# Nanobody variants against a bacterial four helix bundle protein

Target, a bacterial four helix bundle protein: MHYRNAVIWQKAMALAEAACRCSIQIPAEERFGVRLQITRASVSIPSNIAEGWSREPRKEKSQFLAIAQGSLSELHTQLLLCERLGWISCAELQPTYGLIDEASRMLTTLRRRFRS

Starting nanobody (numbered sequentially, not by an antibody scheme): ELQLVESGGGLVQAGGSLTVSCAASGFDVKYNWMGWSRQAPGKERELVAGITPSGTIKYADTVKGRFTISRDNAKNTLYLQMNSLKPEDTAMYYCARLYRKLGSDAWKVNYWGQGTQVTVSG

Structure prediction before any mutation:
């Protein structure tokens, strides 16, 4: 199956775009700090989903999905920090938090399926 | 587009009261760190009062007990009520969006308006 047709990959791409768009609001002095970390974590999620899709062994697929889920948690933590510091408002982050929640549920389900 | 438009400044005699307001557009006051800064002639800009989304409020020591920050979320408006005004309170007052720098307790200005003049005569 081509990973571009996978709903989880499509959701992860939407999430990456949303998170990067929100990161523009981070103060300029954090351009190579927290903003860069968010951009990297955002891109890592769909990248690892795509890599897992390209692997044949189910164990390797599950492993790359676990890496993607780890990057998702990292991104969520970084966005919560932005909110805590007043860099990005809770209201502006709500759509992105929704995408994180959806992606997290999907990754959990898919990882279970590949372990069985 | 983000805009902060201050109004309500003017001339007032010492001991008097004045309320300045700030109409915000492009974002919701309710969900943002908001505050008031002032700049007196020949002085550096000073954060006077701030309010967080959760309702935590801070005042500069120079105005504590005399000034009250508040917001009307339905009107998307921030207020500063200034009582017992002194000539030393004469300044340009700026509405501001605030933030906290990573690793600091100090509140900083991210964006501020054009200001409204408050002049306290003696």
């Amino acid at each position: 199956m081509h990973y571009r047709n996978a709903v989880i990959w499509q959701k992860a791409m939407a999430l990456a775009e949303a998170a990067c768009r929100c990161s523009i609001q981070i103060p300029a002095e954090e351009r190579f700090g927290v903003r860069l970390q968010i951009t990297r974590a955002s891109v890592s999620i769909p990248s690892n989903i795509a890599e897992g899709w390209s692997r044949e062994p189910r164990k390797e697929k599950s492993q790359f999905l676990a890496i993607a889920q780890g990057s998702l948690s990292e991104l969520h933590t970084q966005l919560l920090l932005c909110e805590r510091l007043g860099w990005i408002s809770c209201a502006e982050l709500q759509p992105t938090y929704g995408l994180i929640d959806e992606a997290s549920r999907m990754l959990t389900t898919l990882r279970r399926r590949f372990r069985s | 587009e983000l805009q902060l438009v201050e109004s309500g400044g003017g001339l007032v005699q010492a001991g008097g009261s004045l309320t300045v307001s700030c109409a915000a557009s492009g974002f919701d006051v309710k969900y943002n760190w908001m505050g008031w800064s002032r700049q007196a002639p020949g002085k550096e800009r000073e954060l006077v009062a701030g309010i967080t989304p959760s309702g935590t409020i801070k005042y500069a020591d120079t105005v504590k007990g005399r000034f009250t920050i508040s917001r009307d979320n339905a009107k998307n408006t921030l207020y500063l009520q200034m009582n017992s005004l002194k000539p030393e309170d004469t300044a340009m007052y700026y509405c501001a969006r605030l933030y906290r720098k990573l690793g600091s307790d100090a509140w900083k200005v991210n964006y501020w308006g054009q200001g409204t003049q408050v002049t306290v005569s003696g």

All structures and binding outcomes here were predicted by a model rather than measured.

## Step 1: W33L and Y99L

W33L with Y99L scored below the starting design, which remained the baseline. Originally, W33 in CDR1 rested against target L85 and G86, while Y99 in CDR3 covered target P27 and W87 and hydrogen-bonded to E29. The variant could not be placed reliably. Leucine offers neither a ring nor a hydroxyl, a plausible cost, although the two edits' effects could not be separated.

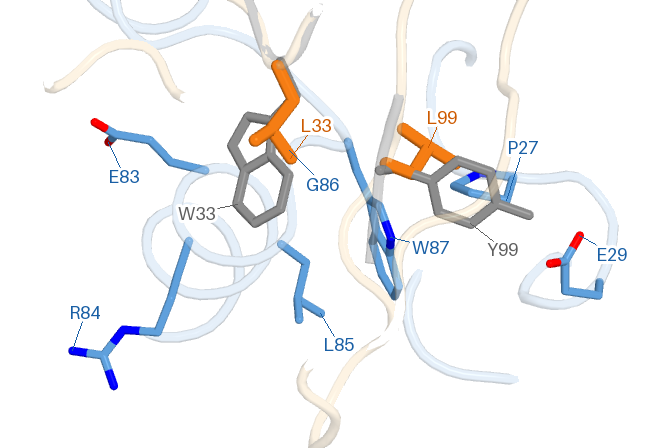
Y99L and W33L overlaid on the earlier pose, with old side chains gray, new ones orange and target residues, including P27, E29, L85 and W87, blue. Throughout, dashed lines are the polar contacts of just the one model drawn; a bond that most other predictions lack is treated as absent in the text.

## Step 2: Y99H and L102I

Y99H plus L102I underperformed in silico and was dropped. In the baseline, CDR3 residue L102 sat on a hydrophobic patch of target L81, L85 and W87. No dependable pose emerged for the variant. Histidine's shorter reach toward target E29, isoleucine's different branching, or both may have spoiled the fit.

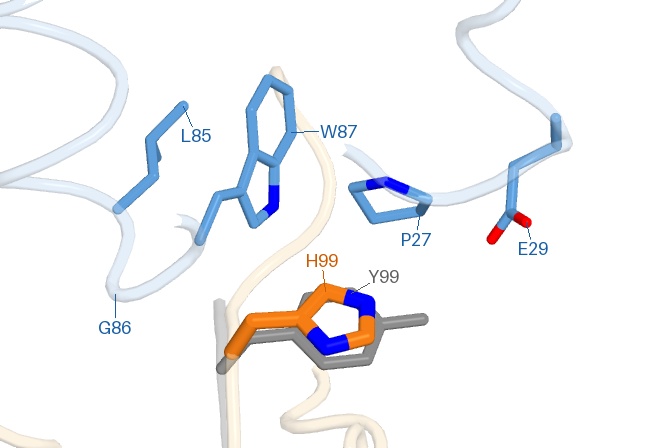
Y99H beside target P27, E29 and W87.

## Step 3: Y31D and K101R

Y31D with K101R was predicted to strengthen binding, and both edits entered the baseline. In CDR1, Y31 had leaned on target A91, whereas D31 only brushed S89, C90 and A91. In CDR3, K101 had grazed target E29 and L85, but R101 formed a salt bridge with E29. That charge pair seemed the likelier benefit, though neither edit was tested alone.

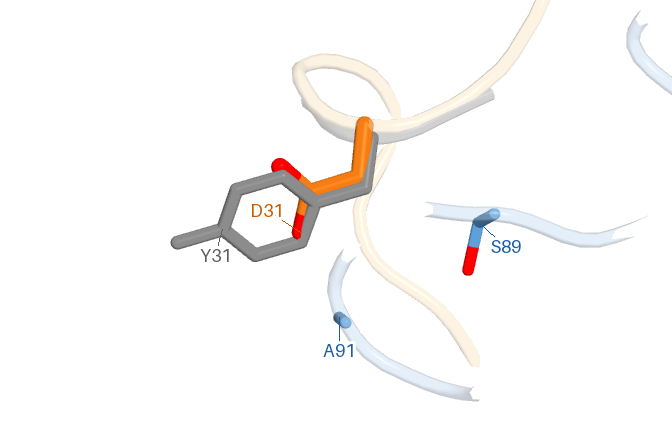
Y31D near target S89 and A91.

## Step 4: N32T and L102Y

N32T with L102Y scored about level with the baseline and was not kept. CDR1 position 32 stayed in marginal contact with target S89. Y102 covered the same patch as leucine and added a backbone hydrogen bond to target E30. Salt bridges also appeared from binder R97 to target E92 and from binder R101 to target E30, yet these additions brought no net gain.

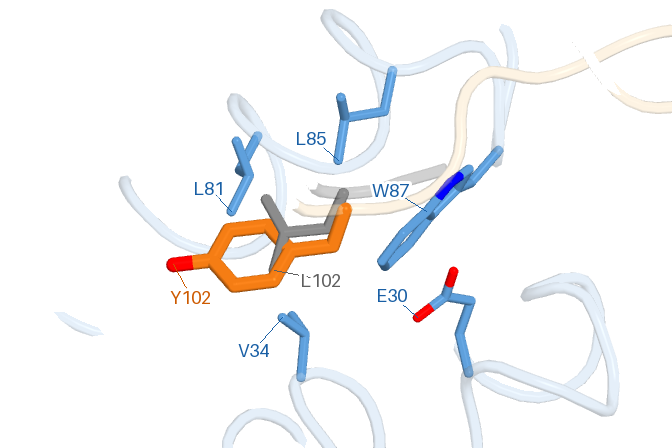
L102Y with target E30, L81, L85 and W87.

## Step 5: Y99M and R100Y

Y99M plus R100Y scored far below the baseline and was discarded. CDR3 residue R100 had lain against target L85, with a main-chain-to-main-chain hydrogen bond to it and another backbone hydrogen bond to target W87. The variant's placement was too uncertain to show what became of these contacts or those of Y99.

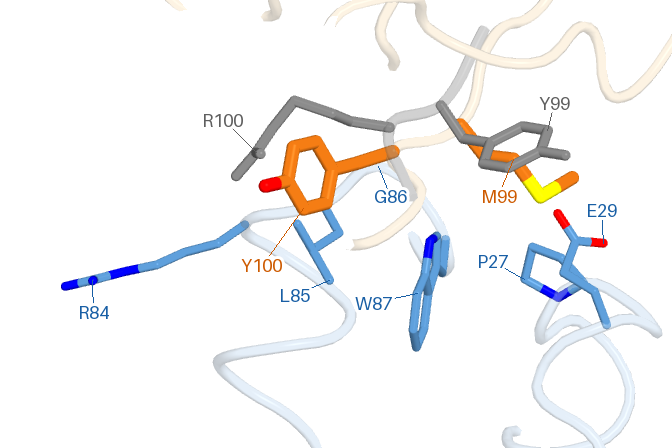
Y99M and R100Y overlaid on the earlier pose, near target P27, E29, L85 and W87.

## Step 6: Y99M

Y99M alone also underperformed by a wide margin and was rejected. Again there was no trustworthy pose, so this edit sufficed for a large loss without R100Y. Methionine is hydrophobic but flexible, and probably could not replace a flat ring against target P27 and W87 or a hydroxyl aimed at E29.

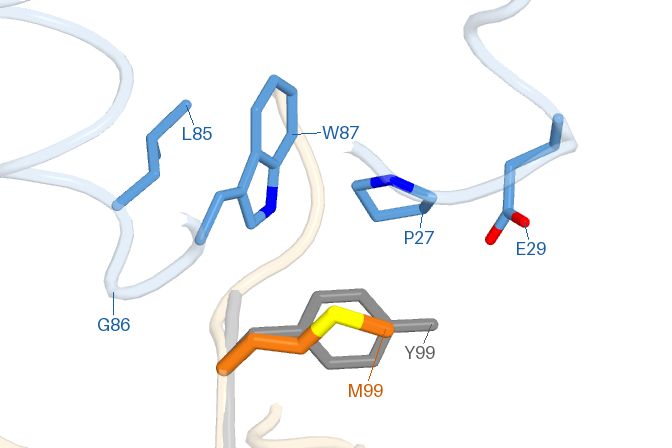
Y99M beside target P27, E29 and W87.

## Step 7: N32D and L98D

N32D with L98D was predicted to weaken binding greatly, so the baseline stood. N32 had only skimmed target S89, as had CDR3 residue L98 with target G86, yet the variant lacked a reliable binding mode. The added carboxylates may have disturbed the loops or been repelled by this glutamate-rich site.

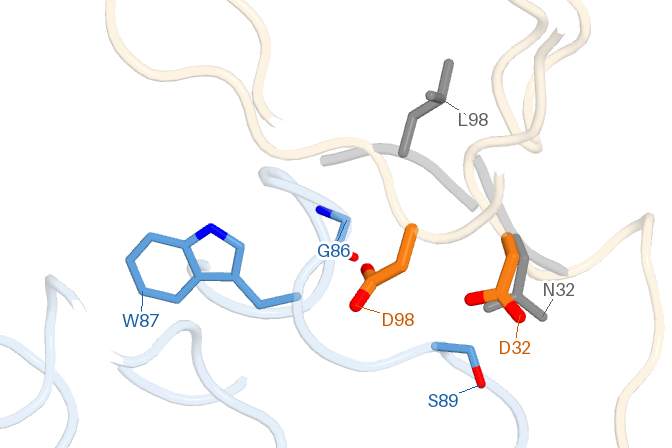
L98D and N32D overlaid on the earlier pose, near target G86, W87 and S89.

## Step 8: N32L

N32L outperformed the baseline in silico and was carried forward. Like asparagine, leucine hardly met target S89, and the changes lay elsewhere. Binder F27 settled against target E92, binder R97 formed a salt bridge with that glutamate, and binder R101 paired with target E30, while binder L102 left target L81. Leucine may have acted indirectly, by adjusting how the loops sat.

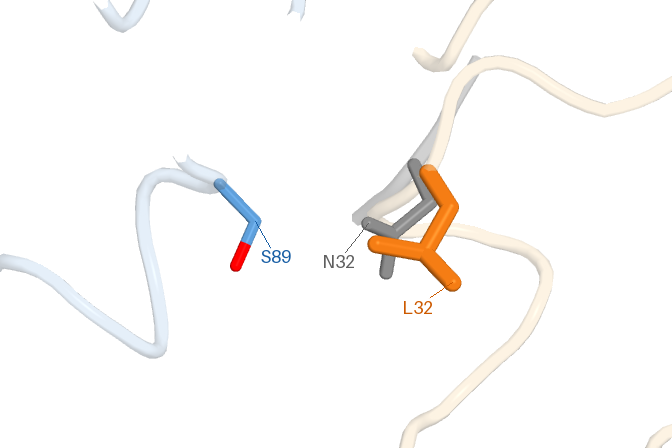
N32L near target S89.

## Step 9: L102K

L102K fell far below the baseline in silico and was dropped. Leucine had been nestled against target L85 and W87, and the lysine variant could not be positioned with confidence. The likely problem was the cost of bringing a charged group onto a nonpolar patch.

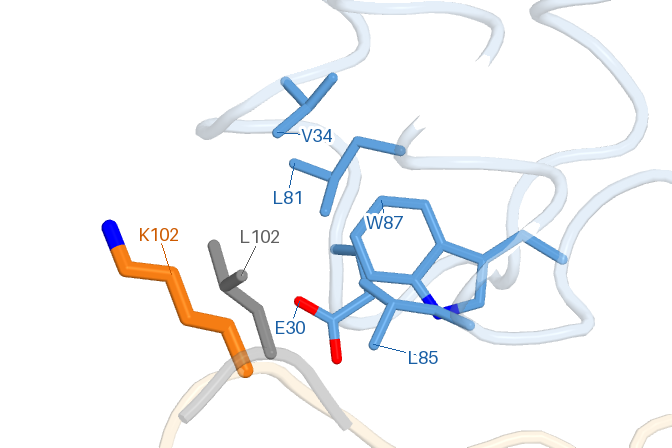
L102K overlaid on the earlier pose, with target E30, L81, L85 and W87.

## Step 10: R101Y

R101Y was predicted to weaken binding sharply and was not kept. Arginine's salt bridge with target E30 gave way to tyrosine packing against and hydrogen-bonding to target E29. Binder L102 regained target L81, but binder Y99 lost its own hydrogen bond to E29. Tyrosine may therefore have both removed a useful charge and competed with Y99.

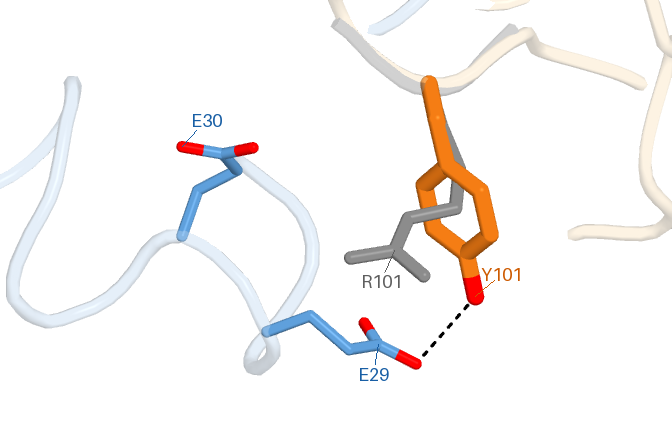
R101Y beside target E29 and E30.

## Step 11: D105G and N110F

D105G with N110F scored above the baseline, and both CDR3 edits were kept. Position 105 had no persistent target contact before or after. N110 had scarcely reached target Q25 and P27, whereas F110 lay against P27 and W87. Binder R97 gained a hydrogen bond to the backbone of target W87, and binder L102 recovered target L81.

A phenyl ring suits proline and tryptophan surfaces, making F110 the more visible explanation. However, D105G could also have helped by removing a negative charge or easing a turn.

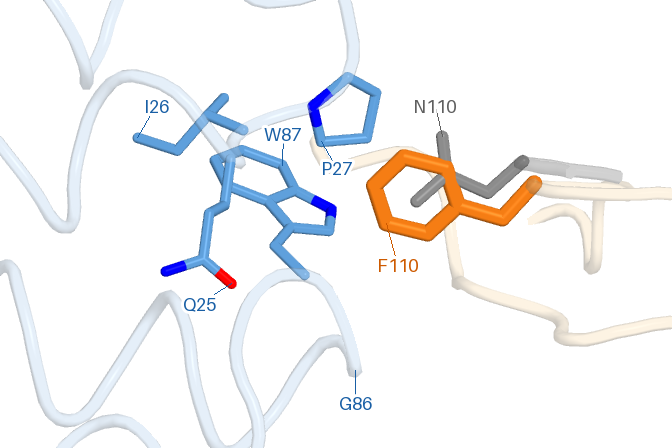
N110F with target Q25, P27 and W87.

## Step 12: R100L

R100L underperformed the baseline in silico and was set aside. Leucine preserved the packing on target L85 and the backbone hydrogen bonds to L85 and W87. Elsewhere, binder R97 lost its bond to target W87 and binder L102 slipped off target L81. Lost positive charge may have mattered, since intact local contacts were not enough.

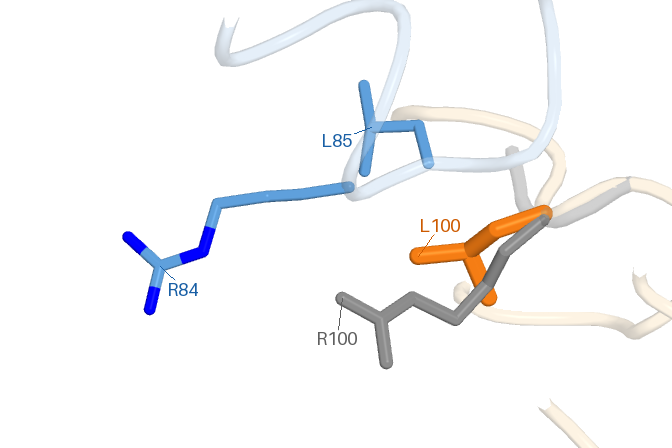
R100L beside target R84 and L85.

## Step 13: L102Y

L102Y, this time alone, scored below the baseline and was rejected. Both residues contacted target L81, L85 and W87 and made a backbone hydrogen bond to E30, so the contacts did not explain the loss. The edit had been neutral alongside N32T in an earlier baseline, suggesting that its effect depended on context.

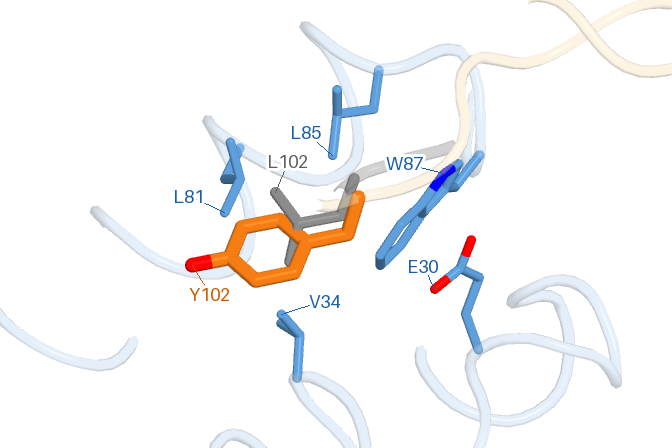
L102Y among target E30, V34, L81, L85 and W87.

## Step 14: L98Y

Predicted binding weakened with L98Y, leaving the baseline unchanged. Either side chain made only glancing contact with target G86, but binder R101 stopped packing against target E30. The larger ring may have nudged CDR3 out of its preferred shape.

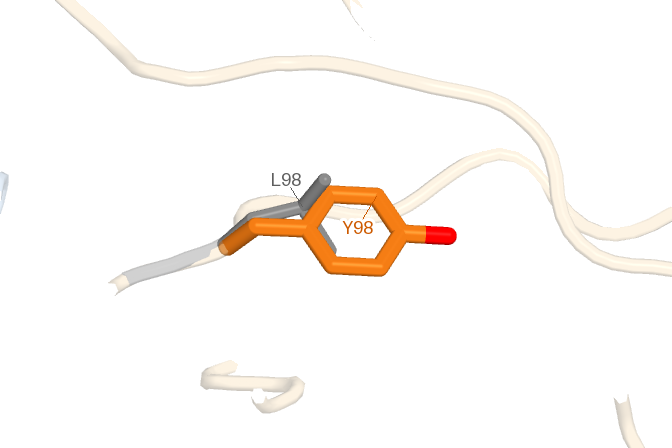
L98Y, with no target residue near enough to draw.

## Step 15: R101G and F110R

R101G with F110R roughly tied the baseline in silico and was not adopted. Glycine gave up arginine's packing and salt bridges with target E29 and E30. R110 traded the ring contacts on target P27 and W87 for hydrogen bonds to the backbones of Q25 and W87. Binder R97 lost its bond to target W87, and binder L102 lost target L81.

Meanwhile, binder K108 formed salt bridges with both target glutamates, and binder Y99 reached E30. K108 may have compensated for the missing arginine.

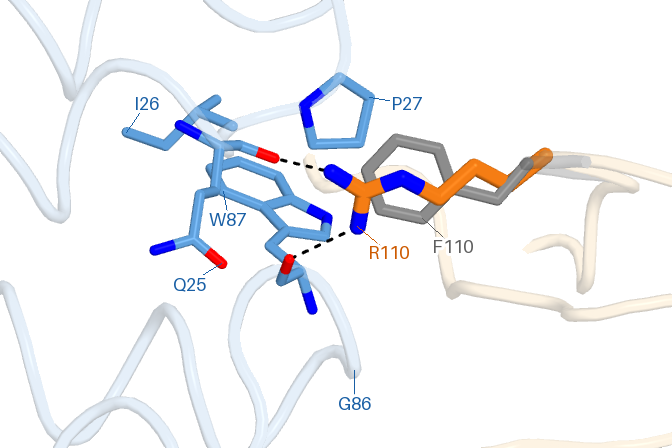
F110R with target Q25, P27 and W87.

## Step 16: F27Y and Y99V

F27Y plus Y99V scored far below the baseline and was discarded. In CDR1, Y27 stayed against target E92 and added a hydrogen bond to it. V99 still touched target P27 and W87 but lost the bond to E29. Binder K108 paired with target E29, yet binder W33 lost target L85, binder R97 its salt bridge to target E92, and binder F110 its packing on target W87. Earlier results made Y99V the main suspect.

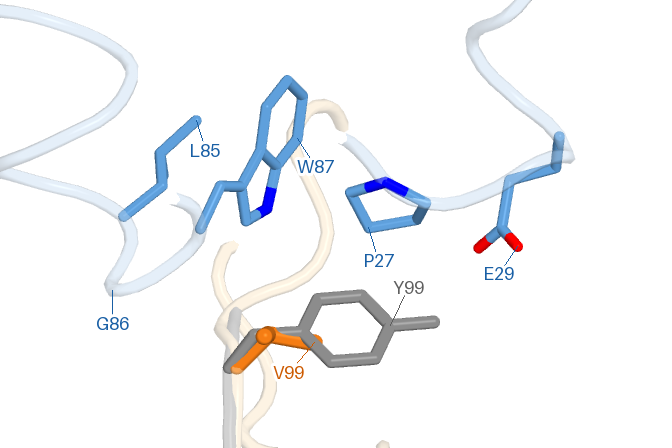
Y99V beside target P27, E29 and W87.

## Step 17: Y99I

Y99I underperformed heavily in silico and was dropped. Isoleucine retained contact with target P27 and W87 without the hydrogen bond to E29. Binder R97 gained a bond to the backbone of target G86 but lost its E92 salt bridge. Binder R101 disengaged from target E30, while binder K108 paired with target E29. Hydrophobic contact alone apparently could not do tyrosine's job.

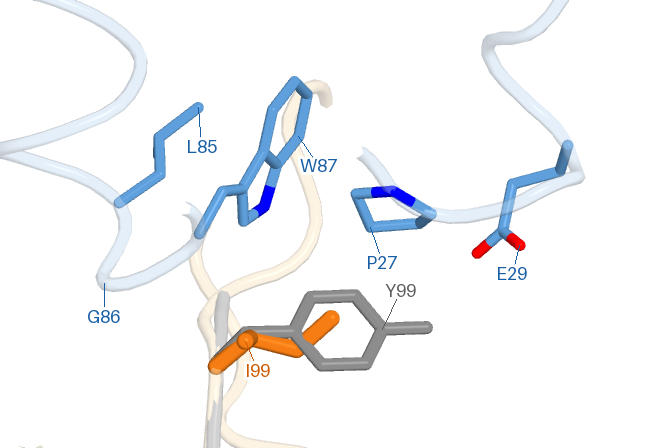
Y99I beside target P27, E29 and W87.

## Step 18: R100K

R100K was predicted to strengthen binding and joined the baseline. Lysine kept the packing on target L85 and the backbone hydrogen bonds to L85 and W87, while binder L102 lost target L81. These contacts did not account for the gain. Taken with R100L, the result suggested a preference for positive charge, perhaps best on a slimmer side chain.

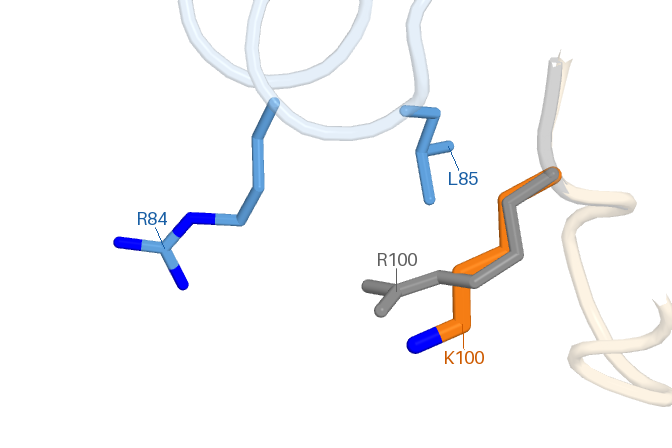
R100K beside target R84 and L85.

## Step 19: L98H

L98H scored far below the baseline and was not kept. Histidine, like leucine, only grazed target G86, so the interface offered no explanation. Since every variant replacing L98 fared worse, leucine may have supported CDR3 from within the nanobody.

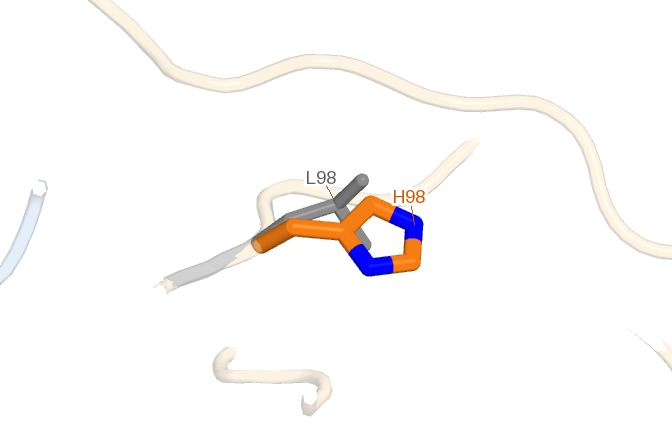
L98H, with no target residue close enough to show.

## The best design and what the target wants

The design from step 18 was the best overall and scored far above the start, with a confidently predicted interface. It carried Y31D, N32L, R100K, K101R, D105G and N110F.

Final sequence: ELQLVESGGGLVQAGGSLTVSCAASGFDVKDLWMGWSRQAPGKERELVAGITPSGTIKYADTVKGRFTISRDNAKNTLYLQMNSLKPEDTAMYYCARLYKRLGSGAWKVFYWGQGTQVTVSG

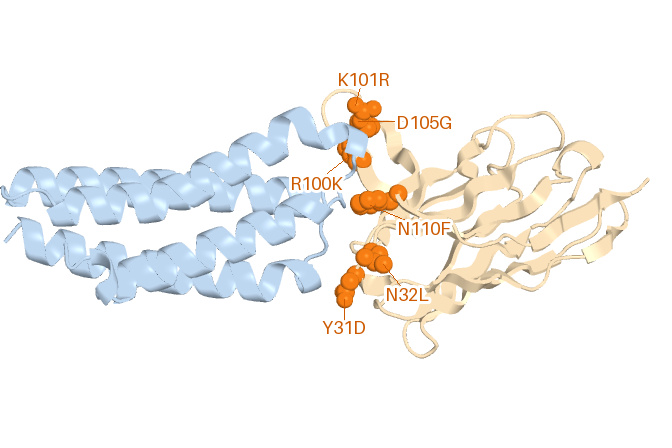
The final complex, with the target pale blue, the binder pale orange and side chains differing from the start as orange spheres.

The predictions favored covering the target's hydrophobic P27, L85 and W87 with rings and a leucine. Binder Y99 and F110 shared P27 and W87, binder W33 met L85 and G86, and binder L102 spanned L85 and W87. Tyrosine looked especially important at 99, where it also hydrogen-bonded to target E29.

Around that core, they favored positive charge, with binder R101 facing target E29 and E30, and binder R97 joining F27 at target E92. Binder position 100 supplied backbone hydrogen bonds and did best as lysine. Leucine was preferred at binder positions 32 and 98 despite minimal target contact.

The predictions disfavored replacing binder Y99 or L98, and placing lysine at 102, tyrosine at 101 or leucine at 100. Tyrosine at 102 was neutral at best, and paired aspartates at 32 and 98 were strongly disfavored.